A phenylalanine on a target helix sits at the heart of this site, with a proline beside it and lysines nearby. The target is glucosamine 6-phosphate N-acetyltransferase from Fungi incertae sedis, and we approach it with a helical minibinder of 64 residues.

Target sequence: MSEVTLFDSKYLSPEVQAALPKGHTLRALRSNDYERGFLKVLEVLTEVGNHTKEEFTEQFNYLKKHNHEYFTITITDDAQDKVVAVGTIFIERKFIRKNGLVGHIEDIAVDKNQQGKKLGLRIIQALKYIGAKNGCYKVILDCSEKNVPFYEKCGFNRKEVEMAWYVPSTEKARL

Starting binder: MSQVERIVRGLYRYFHANGLDVPLEEVRELVNFYLTVFDEDEMAGFLDNEKKLDKIYEAFRAAQ

Every structure and every effect on binding here is computed, not measured. Each mutant is compared with the parent sequence, meaning the best design so far.

## N32Y

If we swap in N32Y, does the binder hold onto the target any differently?

Prediction: Not really; it holds as before.

N32, on binder helix 2, rests against target Q115, which tyrosine only grazes. The larger side chain appears to add nothing, so we keep asparagine.

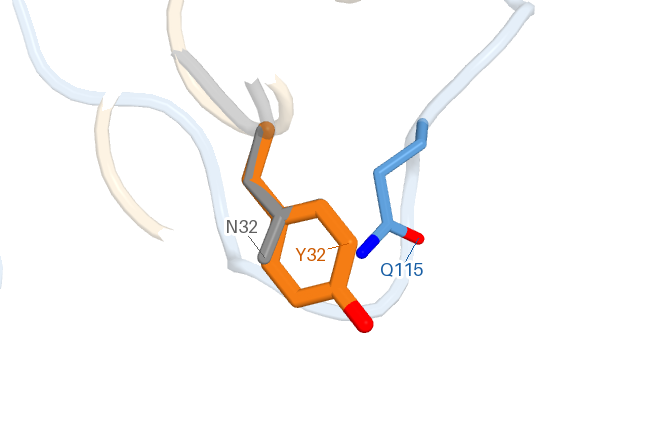
N32Y beside target Q115, with the old side chain gray, the new one orange and target residues blue. Each close-up shows one of several predicted models, with close polar atoms joined by dashes; the text counts only contacts that most of the models share.

## F33H

How does F33H alter the interaction between binder and target?

Prediction: The interaction is diminished.

F33, on binder helix 2, lies against target N147 and the central phenylalanine, F150. The mutant cannot be placed reliably, but a smaller, more polar ring probably suits this spot less well. Phenylalanine stays.

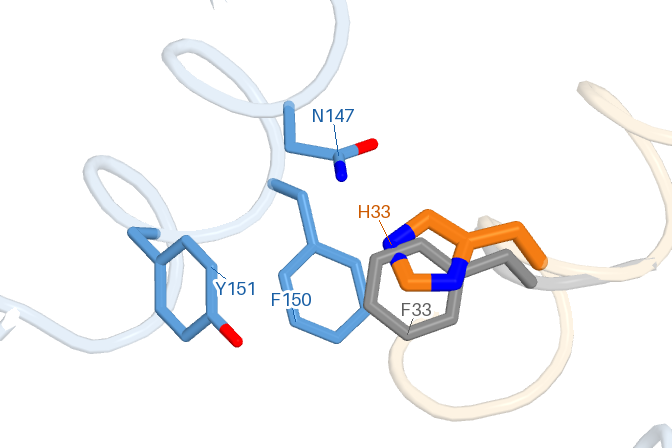
F33H with target N147, F150 and Y151.

## A63H

Is binding enhanced by A63H?

Prediction: No, it is essentially unaltered.

A63, on binder helix 4, touches target E145 and K146, while histidine touches only K146. This position near the chain's end seems tolerant, and the parent sequence stands.

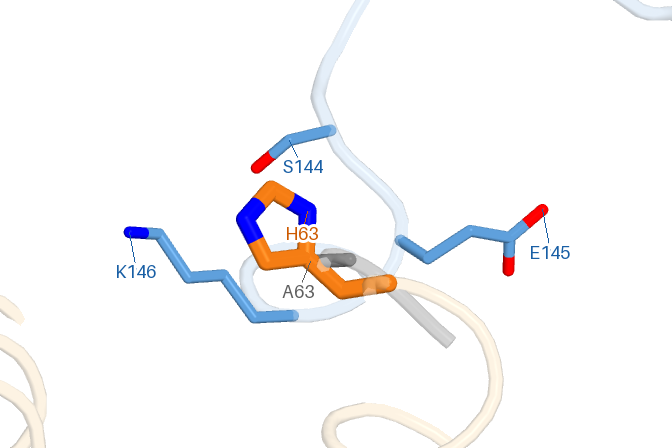
A63H with target S144, E145 and K146.

## Y34L

Does Y34L make the association less stable?

Prediction: Yes, much less stable.

Y34, on binder helix 2, hydrogen-bonds to the backbone of target K146 and covers P149 and F150. Leucine yields no trustworthy model and is rejected. It lacks both a flat ring and a polar group, and either loss could matter.

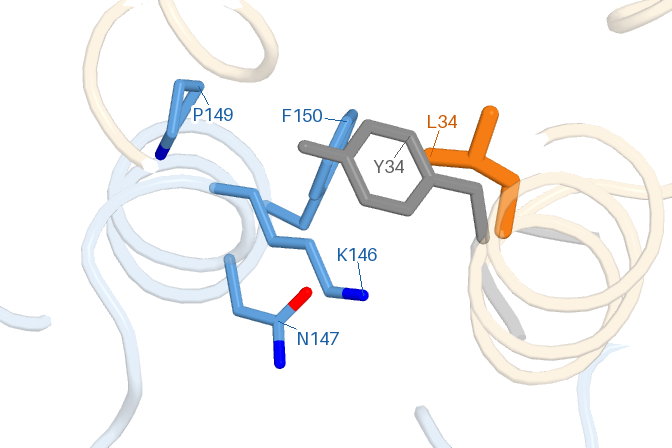
Y34L with target K146, N147, P149 and F150.

## L30F

With L30F swapped in, does the binder hold on any differently?

Prediction: No, about the same as before.

Both side chains lean from binder helix 2 onto target K146. Binder I56 gains a contact with target P149, without evident benefit, so the replacement is not kept.

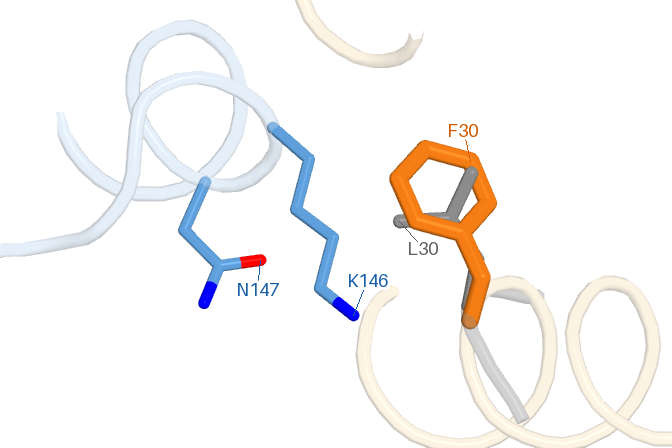
L30F with target K146 and N147.

## D39M

What does D39M do to the interaction?

Prediction: It diminishes it.

D39, in a binder loop, forms a salt bridge with target K118. The mutant's placement is uncertain, but neutral methionine cannot pair with lysine's charge, which may explain the setback. We retain aspartate.

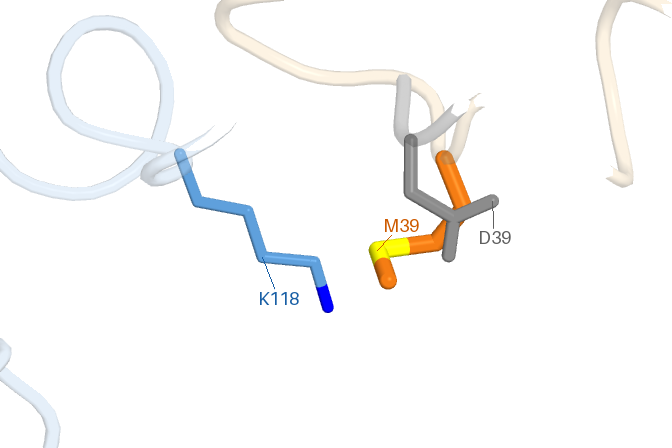
D39M with target K118.

## F38Y

Does F38Y enhance binding?

Prediction: No, binding is diminished.

F38, in the same binder loop, rests on target K153. Tyrosine adds only a hydroxyl, which may be awkward to accommodate, though there is no dependable structure to show why. F38 remains.

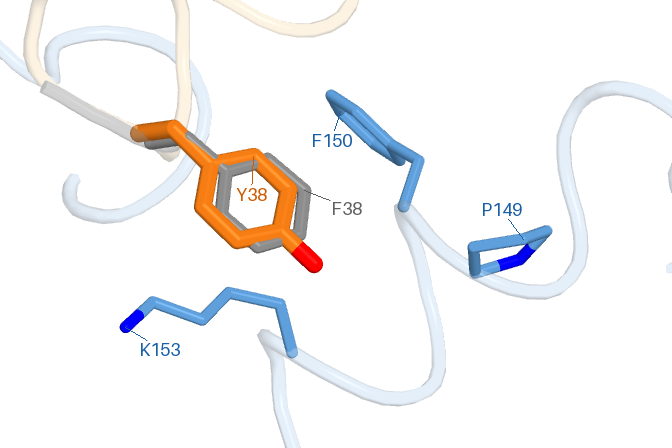
F38Y with target P149, F150 and K153.

## E42L

Is the association less stable with E42L?

Prediction: Yes, it becomes far less stable.

E42, on binder helix 3, makes a salt bridge with target K153. The mutant has no reliable binding geometry, plausibly because leucine removes that charge pairing. Glutamate is kept.

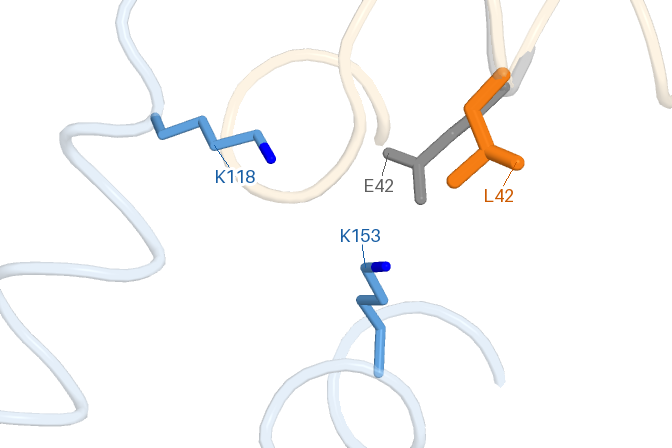
E42L, laid onto the parent's pose, with target K118 and K153.

## F33Y

If we swap in F33Y, does the binder's hold change?

Prediction: Yes, it loses much of its hold.

Binder F33 fits against target N147 and F150, whereas the tyrosine mutant cannot be positioned with confidence. Taken with histidine, this suggests that the spot disfavors polar groups on the ring. The parent sequence is unchanged.

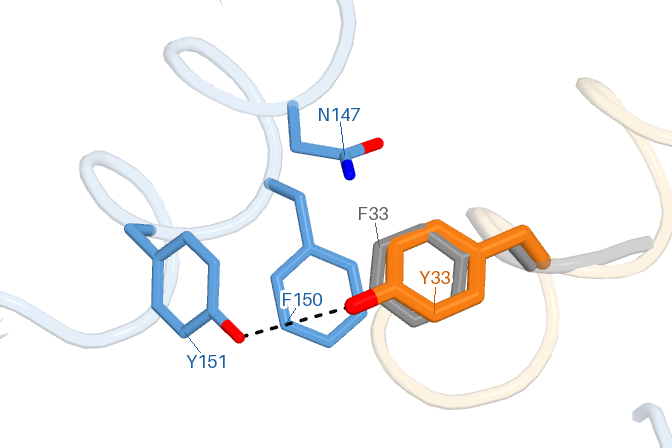
F33Y with target N147, F150 and Y151.

## L30N

How does the L30N replacement alter the interaction?

Prediction: The interaction is enhanced.

Asparagine keeps leucine's contact with target K146 and adds a hydrogen bond to target N147. Elsewhere, binder E26 gains a salt bridge with target K146, while binder D39 loses its bridge to target K118. Since phenylalanine made no difference here, hydrogen bonding seems more useful than bulk. L30N enters the parent sequence.

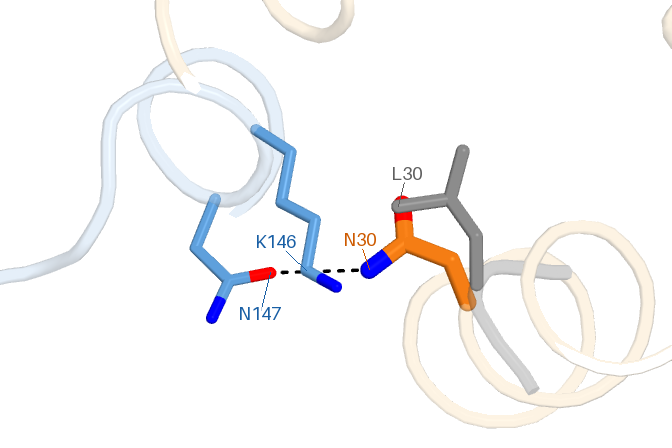
L30N with target K146 and N147.

## F60M

Is binding to the target enhanced by F60M?

Prediction: No, it is diminished.

On binder helix 4, methionine touches target K146 as phenylalanine does. However, binder E26 loses its salt bridge to that lysine, and binder N30 loses its contacts with target K146 and N147. The ring may help hold this network in place, and we keep it.

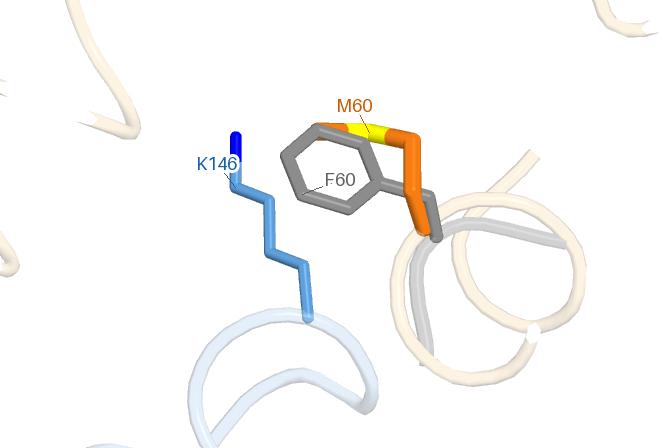
F60M with target K146.

## N32Y alongside N30

Does N32Y make the association less stable, now that the binder carries N30?

Prediction: No, stability is about the same.

Again, asparagine's contact with target Q115 dwindles to a light touch with tyrosine. The replacement is not carried forward.

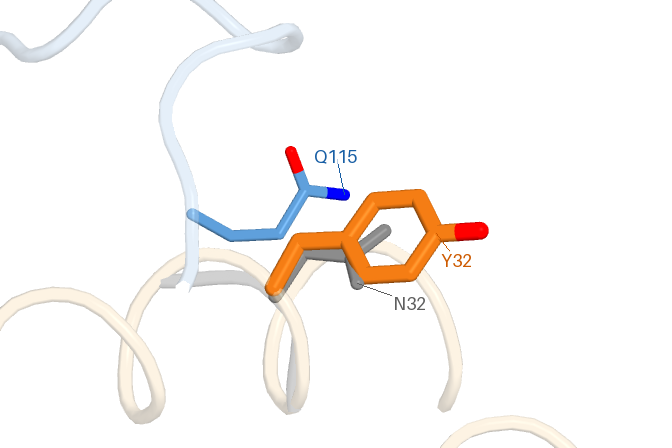
N32Y with target Q115.

## Y34H

If we swap in Y34H, does the binder hold on any differently?

Prediction: Yes, it holds on better.

Histidine preserves tyrosine's packing against target P149 and F150, and hydrogen-bonds to the backbone of F150 as well as K146. Given leucine's result, a ring that can hydrogen-bond seems to suit this position.

The surroundings shift too, and may contribute. Binder N32 gains a hydrogen bond to target Q115, binder D39 regains its bridge to target K118, and binder A59 meets target E145. Meanwhile, binder N30 and V37 stop packing against target K146 and C154, respectively, and binder L35 loses a backbone hydrogen bond with target G116. Y34H joins the parent sequence.

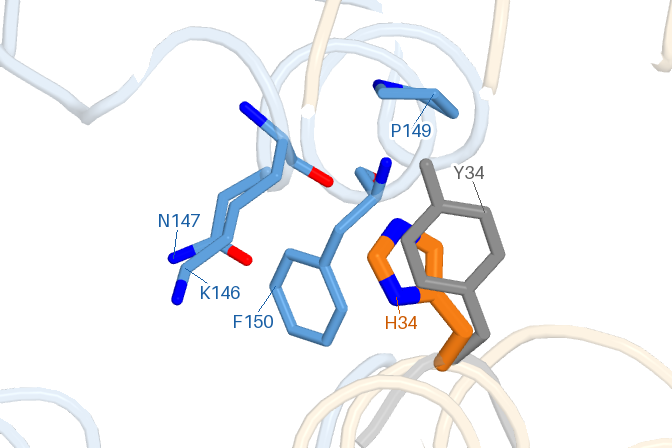
Y34H with target K146, N147, P149 and F150.

## V37W

How does V37W affect the interaction?

Prediction: The interaction is greatly diminished.

V37, at the end of binder helix 2, nestles among target G120, L121, F150 and K153, with a backbone hydrogen bond to K118. Tryptophan gives no credible complex, probably because it is too large for this space, and is dropped.

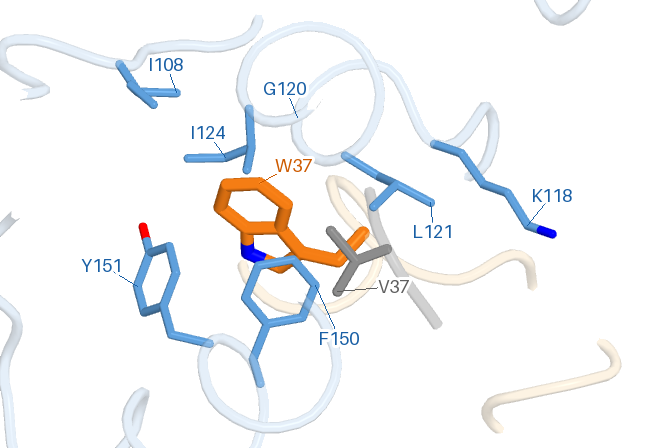
V37W with target I108, K118, G120, L121, I124, F150 and Y151.

## T36E

Is binding enhanced in the T36E mutant?

Prediction: No, it is essentially unaltered.

T36, on binder helix 2, touches target V110 and makes backbone-to-backbone hydrogen bonds with G120 and L121. Glutamate lies against target K118 instead and still bonds to those two backbones. Binder F33 gains a contact with target Y151, but binder N32 and L35 let go of target Q115. The gains and losses may cancel, and threonine stays.

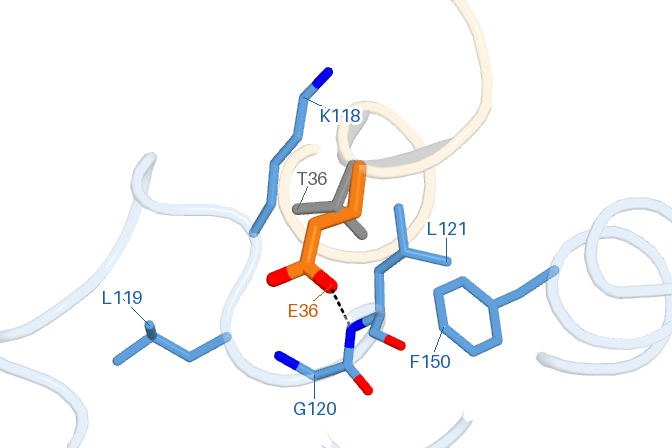
T36E, with the old binder laid onto the new pose, beside target K118, L119, G120, L121 and F150.

## V37A

Does V37A make the association less stable?

Prediction: No, it becomes more stable.

Alanine keeps valine's contacts with target F150 and K153, giving up those with G120 and L121 and the hydrogen bond to K118. Binder F33 now reaches target Y151, and binder V4 reaches target Q115. Binder N32 trades its earlier Q115 contacts for a backbone hydrogen bond, and binder F38 leaves target P149.

Read beside tryptophan, this suggests a tight space where a small side chain lets the binder settle more comfortably. V37A is kept.

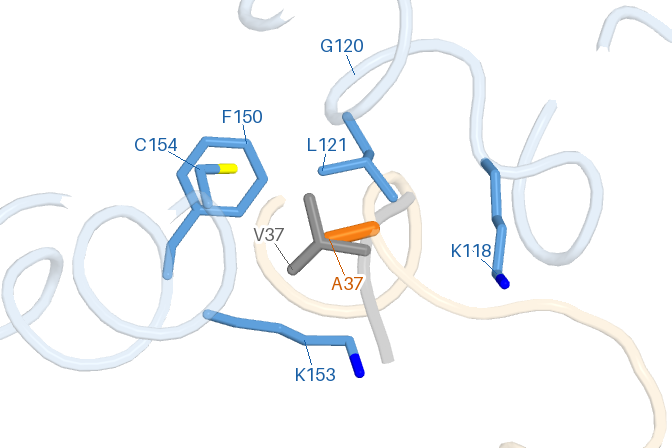
V37A with target K118, G120, L121, F150, K153 and C154.

## What the target asks of a binder

The best design carries L30N, Y34H and V37A, and is predicted to bind far better than the start.

Final sequence: MSQVERIVRGLYRYFHANGLDVPLEEVRENVNFHLTAFDEDEMAGFLDNEKKLDKIYEAFRAAQ

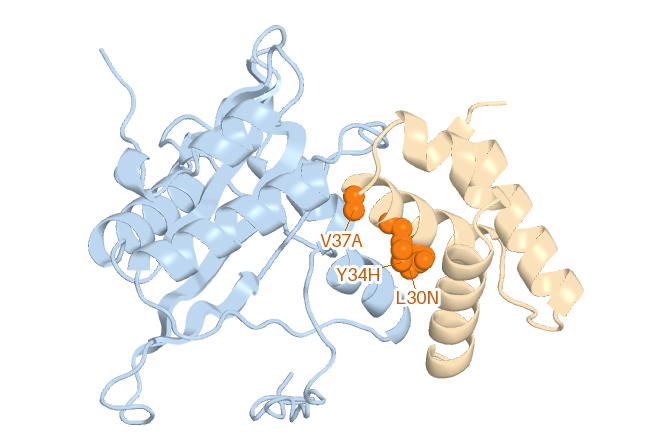
The whole final complex, with the target pale blue, the binder pale orange and side chains that differ from the start as orange spheres.

The predictions favor an interface built on binder helix 2, with three side chains gathered around target F150: phenylalanine at 33, histidine at 34 and a small alanine at 37. Binder H34 keeps its packing in the final model but not its hydrogen bonds, so those bonds may not be the source of its advantage. Binder L35, T36, F38 and E40 add backbone hydrogen bonds along the target stretch from G116 to L121.

Around this core, the predictions favor partners for the target's lysines. Acidic binder residues at 39 and 42 pair with target K118 and K153. Target K146 is met by binder E26, F60 and N30, the last of which also hydrogen-bonds to target N147.

The replacements tried at binder positions 32, 36 and 63 make little predicted difference. The ones to avoid are polar rings at 33, leucine at 34, great bulk at 37, tyrosine at 38, methionine at 60, and hydrophobic residues in place of the acids at 39 and 42.